# Shaping a minibinder for Arabidopsis LOB domain-containing protein 8

A charged glutamate stands out among the oily side chains on one helical face of LOB domain-containing protein 8 from Arabidopsis. That face is the target for a 92-residue minibinder. Every binding effect described here is a computational prediction, and the structures too are modelled rather than measured.

Target sequence: MEPLGDRRPCCVCITKNRNCPRFCEYAEYFPYELRSHYESTNELFGTPKIIKMMRHAPEEKKQMLATSIIMEGNAWTNDPVSGGFGMVQKIMWKIMLHKAYLHELEEKIKEEKEKIELHL

Starting binder: MSAEELQEKLEKLLSGLESSEGREEAVEFFVEIFKELSEQEIILFVLVTLRLFKQNPEIDPELVLEVLKEAYKKIGGDESDFNFFYAFLEDD

The binder's third helix lies across the site, pairing its Arg51 with that glutamate, the target's Glu72. Each trial mutates the best binder so far, called the baseline, and is compared with it.

## Trial 1: Glu36 to Ile, Glu39 to Phe, Phe84 to Leu

With isoleucine in place of Glu36, phenylalanine in place of Glu39 and leucine in place of Phe84, the design is predicted to bind far worse. Position 39 loses its salt bridge to target Lys61, while target Lys99 loses both its contact with position 36 and its bridge to binder Glu32. Leu84 keeps the old ring's neighbors. The lost charge pairs are a plausible cause, though no mutation is tested alone.

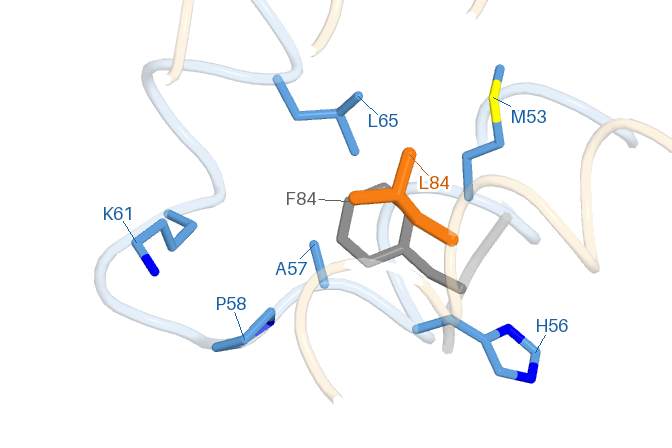
Leucine (orange) in place of Phe84 (gray), with target residues including Met53, His56 and Leu65 in blue. Here and below, any dashes link polar atoms that lie close in one sampled model; the description keeps to bonds found in a majority of the models.

## Trial 2: Asp81 to His

Histidine in place of Asp81 is predicted to be harmless but no improvement. The salt bridge to target Lys61 becomes a hydrogen bond, and binder Asp92 gains a bridge to target Lys52, which may compensate.

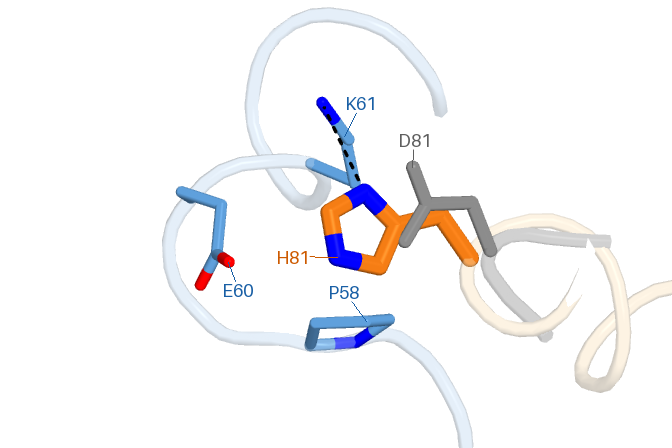
Histidine in place of Asp81, near target Pro58, Glu60 and Lys61.

## Trial 3: Gln7 to Lys

Lysine in place of Gln7 leaves predicted binding about the same. Both side chains rest against target Phe85, suggesting that their carbon stems matter more than their polar tips.

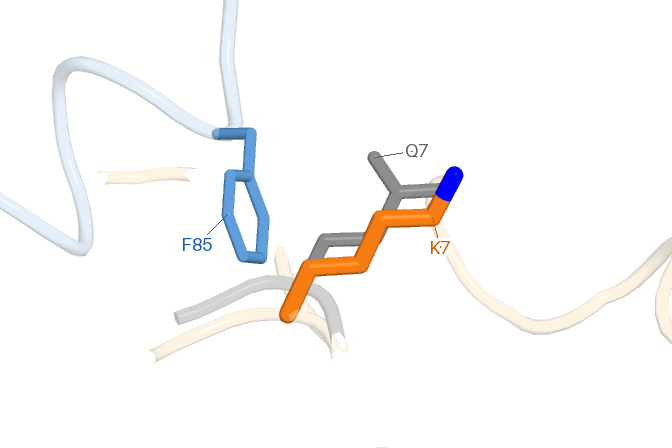
Lysine in place of Gln7, beside target Phe85.

## Trial 4: Leu52 to Val

Valine in place of Leu52 is predicted to make little difference. The shorter side chain no longer reaches target Gly84 but still meets target Phe85, which appears sufficient. The starting design remains the baseline.

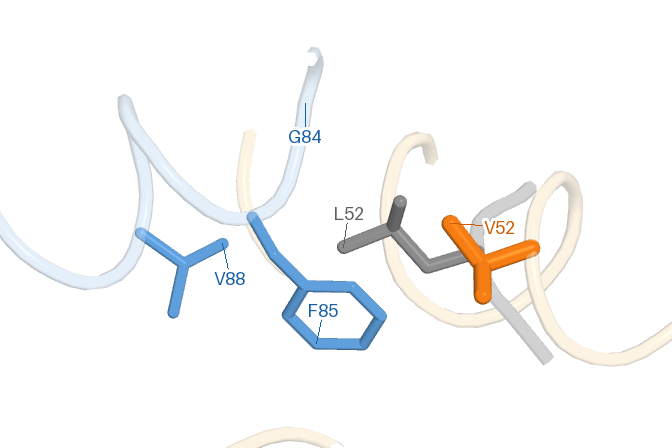
Valine in place of Leu52, with target Gly84, Phe85 and Val88.

## Trial 5: Leu44 to Tyr

With tyrosine in place of Leu44, the design is predicted to bind better. Tyrosine keeps leucine's contacts with target Ser68, Met71 and Met87, and also lies against target Glu72 and hydrogen-bonds to it. A ring tipped with a hydroxyl probably suits this mix of methionines and acid. Tyr44 joins the baseline.

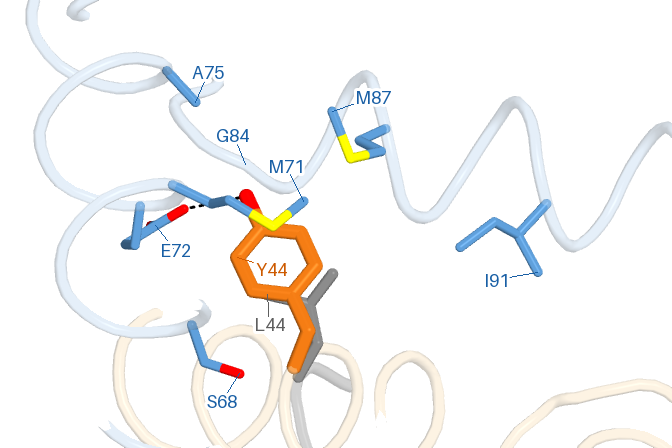
Tyrosine in place of Leu44, among target Ser68, Met71, Glu72 and Met87.

## Trial 6: Asp81 to His, alongside Tyr44

On this baseline, histidine in place of Asp81 is predicted to be neutral. It gives up the salt bridge to target Lys61, but removes a negative charge near target Glu60 and adds contact with target Pro58. These effects may cancel, and Asp81 stays.

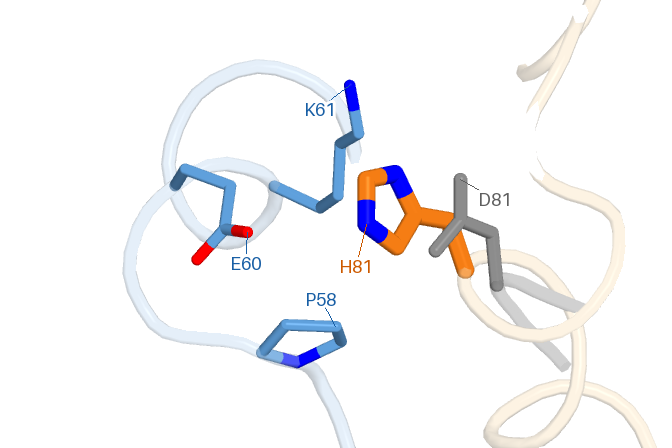
Histidine in place of Asp81, with target Pro58, Glu60 and Lys61.

## Trial 7: Lys35 to Asn, Phe88 to Tyr, Asp92 to Asn

Asparagine in place of Lys35, tyrosine in place of Phe88 and asparagine in place of Asp92 together leave predicted binding much as it is. Position 35 has no lasting target contact either way. Tyr88 keeps the ring's packing against target Phe45 and Met53 and also leans on target Lys49, which loses its salt bridge to position 92. None is carried forward.

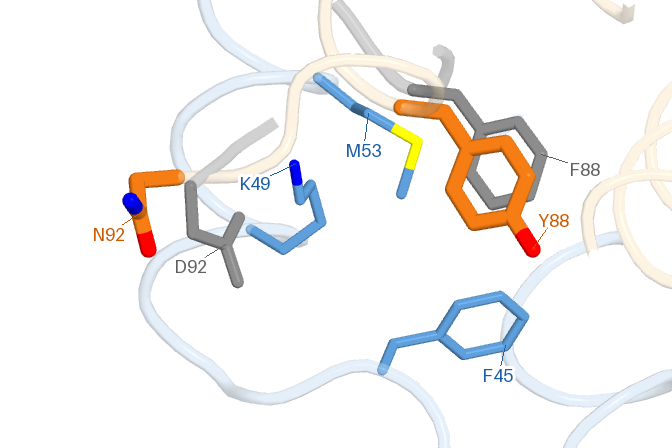
Tyrosine in place of Phe88 and asparagine in place of Asp92, near target Phe45, Lys49 and Met53.

## Trial 8: Ala3 to Val, Leu6 to Ala, Glu79 to Pro

The combination of valine in place of Ala3, alanine in place of Leu6 and proline in place of Glu79 is predicted to be helpful. Position 3 now reaches target Gln89 as well as Phe85, Ala6 keeps leucine's partners, and binder Met1 gains contact with target Met92 and Trp93. Position 79 makes no steady contact before or after.

Redistributing bulk may seat the first helix more snugly, but the credit cannot be divided. All three mutations enter the baseline.

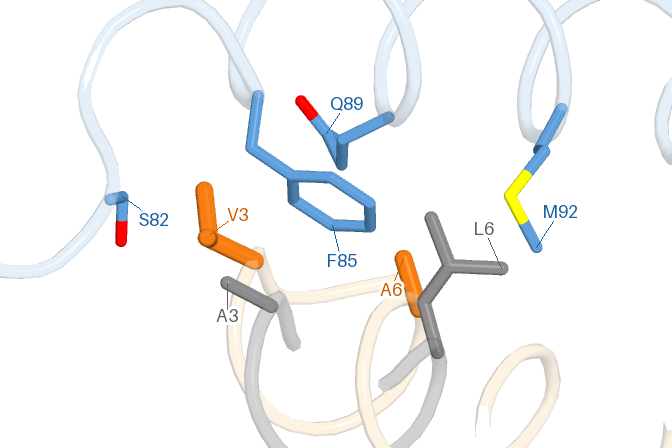
Valine in place of Ala3 and alanine in place of Leu6, facing target Phe85, Gln89 and Met92.

## Trial 9: Glu32 to Asp

With aspartate in place of Glu32, the design is predicted to bind about as well. The shorter acid still forms the salt bridge to target Lys99, whose flexible side chain can presumably accommodate either length. Glu32 stays.

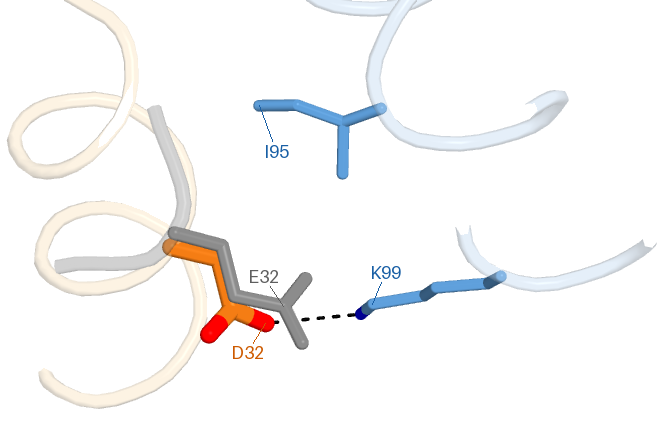
Aspartate in place of Glu32, near target Ile95 and Lys99.

## Trial 10: Glu41 to Arg, Tyr44 to Phe, Glu90 to Gln

Arginine in place of Glu41, phenylalanine in place of Tyr44 and glutamine in place of Glu90 are together predicted to be harmful. Phe44 retains the packing but has no hydroxyl to offer target Glu72. Position 41 now only grazes target Met87, and position 90 trades its salt bridge to target Lys52 for a hydrogen bond. Any of these could contribute, and the set is dropped.

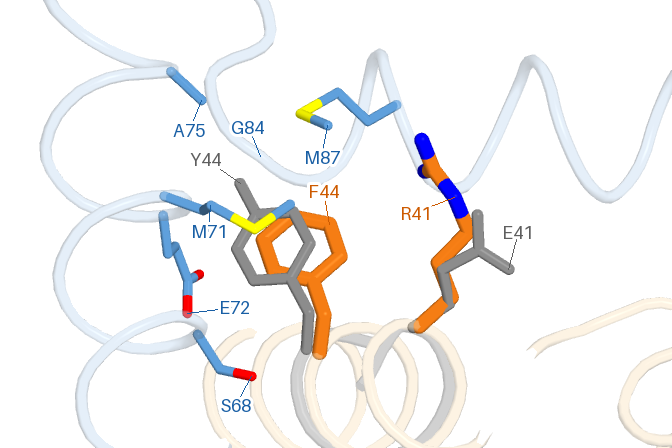
Phenylalanine in place of Tyr44 and arginine in place of Glu41, with target Ser68, Glu72 and Met87.

## Trial 11: Glu32 to Ser, Ile33 to Phe, Phe88 to Tyr

Predicted binding holds steady with serine in place of Glu32, phenylalanine in place of Ile33 and tyrosine in place of Phe88. Serine forfeits the bridge to target Lys99, while the larger Phe33 extends to target Val88 and Met92, and Tyr88 again leans on target Lys49. Extra packing may offset the lost charge pair. The baseline is unchanged.

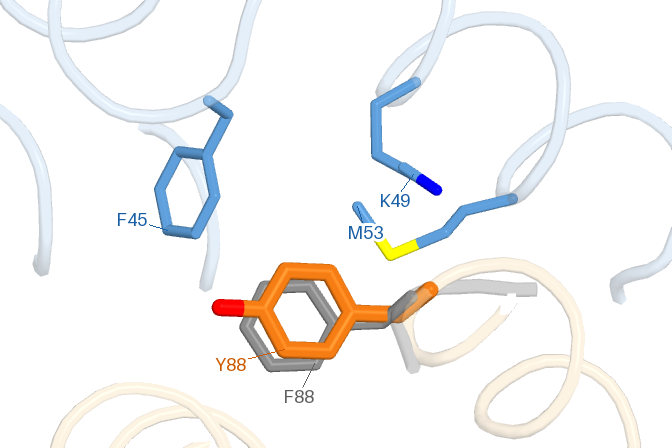
Tyrosine in place of Phe88, beside target Phe45, Lys49 and Met53.

## Trial 12: Tyr44 to Phe, Leu47 to Met, Asp81 to Glu

A design with phenylalanine in place of Tyr44, methionine in place of Leu47 and glutamate in place of Asp81 is predicted to bind worse. Met47 keeps leucine's partners and adds target Glu72, and Glu81 preserves the bridge to target Lys61. The clearest loss is the hydrogen bond from position 44 to target Glu72. Trial 10 shares that loss, which points toward the hydroxyl without isolating it. The baseline stands.

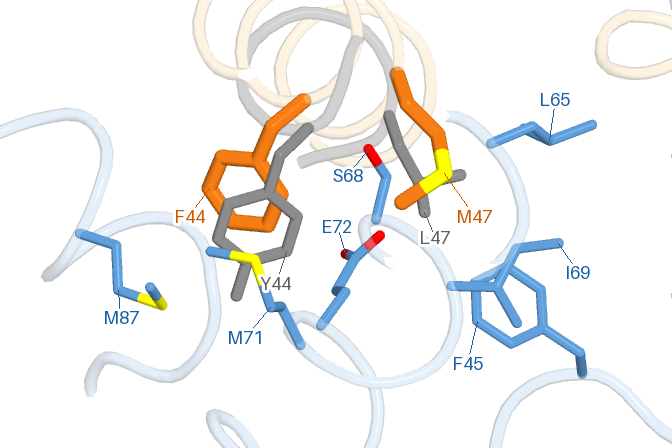
Phenylalanine in place of Tyr44 and methionine in place of Leu47, among target Phe45, Ser68, Ile69 and Glu72.

## Trial 13: Phe88 to Tyr

By itself, tyrosine in place of Phe88 is predicted to be harmless. Either ring sits against target Phe45 and Met53, and the backbone hydrogen bond to target Lys49 persists. Added packing against that lysine brings no evident benefit, so Phe88 stays.

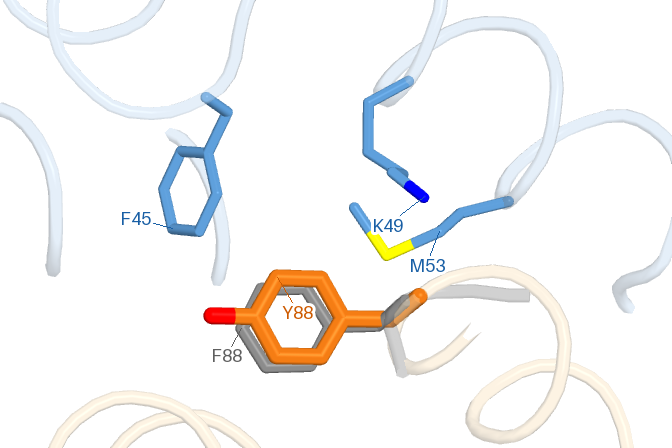
Tyrosine in place of Phe88, with target Phe45, Lys49 and Met53.

## Trial 14: Ile33 to Ala

Alanine in place of Ile33 has little effect on predicted binding. Packing against target Ile91 and Ile95 nearly vanishes, and binder Glu32 loses its salt bridge. Binder Leu10 and Phe29 pick up contacts nearby, but these do not fully explain the tolerance. Ile33 is retained.

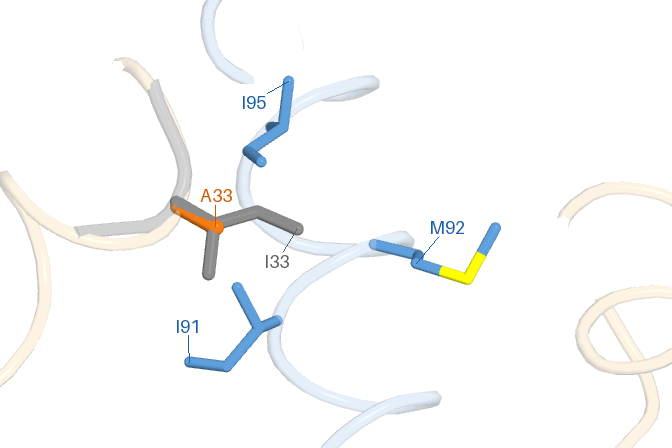
Alanine in place of Ile33, opposite target Ile91, Met92 and Ile95.

## Trial 15: Ala6 to Val, Glu32 to Tyr, Phe84 to Leu

Valine in place of Ala6, tyrosine in place of Glu32 and leucine in place of Phe84 are predicted to be neutral as a group. Val6 keeps the same neighbors, and Tyr32 replaces a salt bridge with packing against target Ile95 and Lys99. Leu84 holds the ring's contacts except target Pro58. Its tolerance here suggests that leucine alone does not account for trial 1. None is adopted.

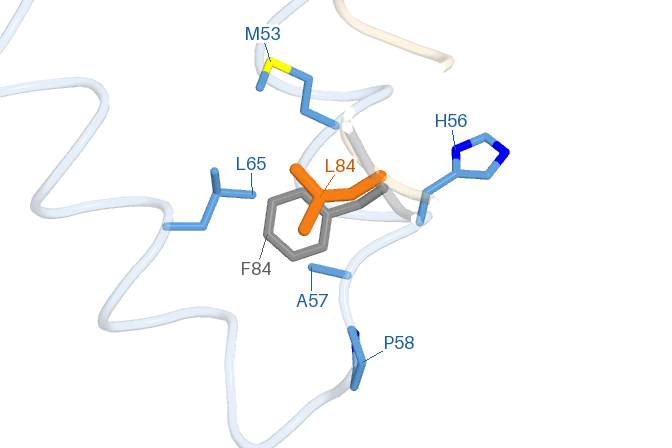
Leucine in place of Phe84, among target Met53, His56, Ala57, Pro58 and Leu65.

## Trial 16: Phe29 to Tyr, Phe45 to Trp, Phe88 to Pro

With tyrosine in place of Phe29, tryptophan in place of the binder's Phe45 and proline in place of Phe88, the design is predicted to bind far worse. Trp45 reaches more of the target, but Tyr29 leaves target Met92, and binder Met1 loses much of its hold. Pro88 gives up target Phe45 and the backbone hydrogen bond to target Lys49. Proline may also distort its helix, though the blame could be shared. All are discarded.

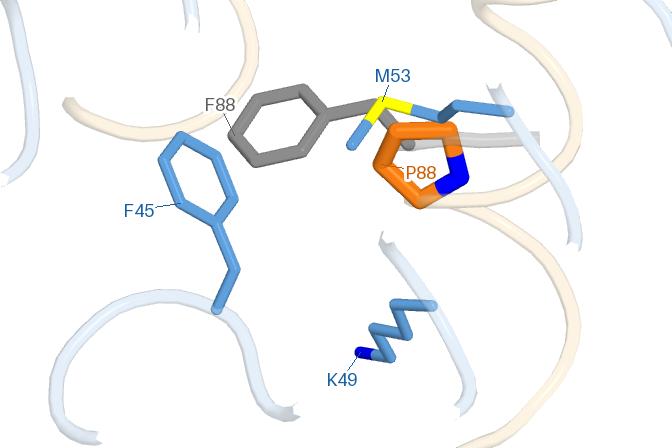
Proline in place of Phe88, near target Phe45, Lys49 and Met53.

## Trial 17: Glu41 to Tyr, Leu47 to Tyr, Phe85 to Ile

Tyrosine in place of Glu41, tyrosine in place of Leu47 and isoleucine in place of the binder's Phe85 are predicted to be very harmful together. In the baseline, position 41 touches target Met87, position 47 meets target Phe45, Ser68 and Ile69, and position 85 touches target Met53. The mutant cannot be placed reliably on the target, so its contacts offer no explanation, and crowding at position 47 is only a guess. The set is not kept.

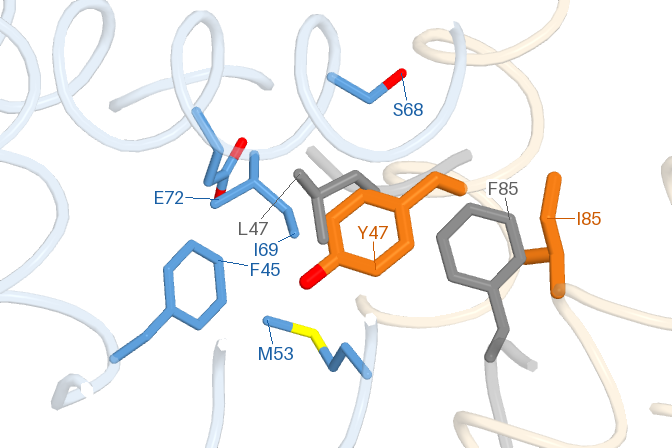
Tyrosine in place of Leu47 and isoleucine in place of Phe85, with target Phe45, Met53, Ser68 and Ile69.

## The best design

Final binder: MSVEEAQEKLEKLLSGLESSEGREEAVEFFVEIFKELSEQEIIYFVLVTLRLFKQNPEIDPELVLEVLKEAYKKIGGDPSDFNFFYAFLEDD

The best design comes from trial 8 and carries Val3, Ala6, Tyr44 and Pro79. It is predicted to bind far better than the starting binder, and its interface is modelled with confidence.

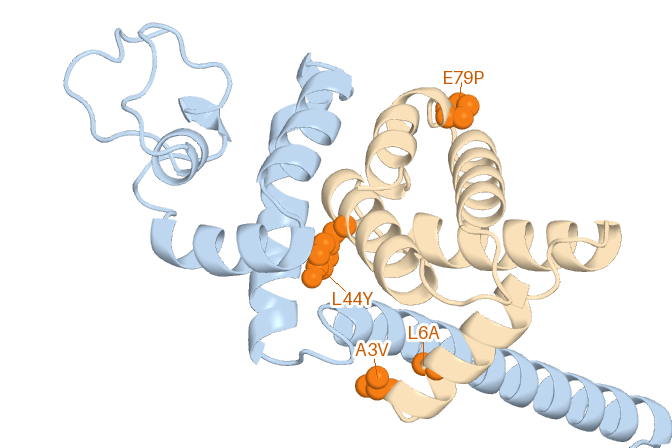
The final complex, with the target in pale blue, the binder in pale orange and side chains that differ from the start as orange spheres.

## What this target wants from a binder

At the center, the predictions favor oily packing with polar partners for target Glu72. Binder Tyr44 supplies both, with Arg51 adding a salt bridge, Gln40 hydrogen-bonding to target Ser68, and Leu47 and Val48 covering nonpolar surface.

On one flank, the favored design sets compact side chains at binder positions 3 and 6 against target Phe85 and Gln89, with binder Met1 against target Met92 and Trp93. On the other, the predictions support a hydrophobic residue at binder position 84 and either phenylalanine or tyrosine at 88. Acids at binder positions 32, 39, 81, 90 and 92 meet the target's lysines, although 32, 81 and 92 appear replaceable.

The warnings all come from combined mutations, so they are tentative. The predictions favor designs that avoid removing the hydroxyl at binder position 44, breaking the salt bridges to target Lys61 and Lys99 together, putting proline at binder position 88, or adding bulkier rings at binder positions 45 and 47.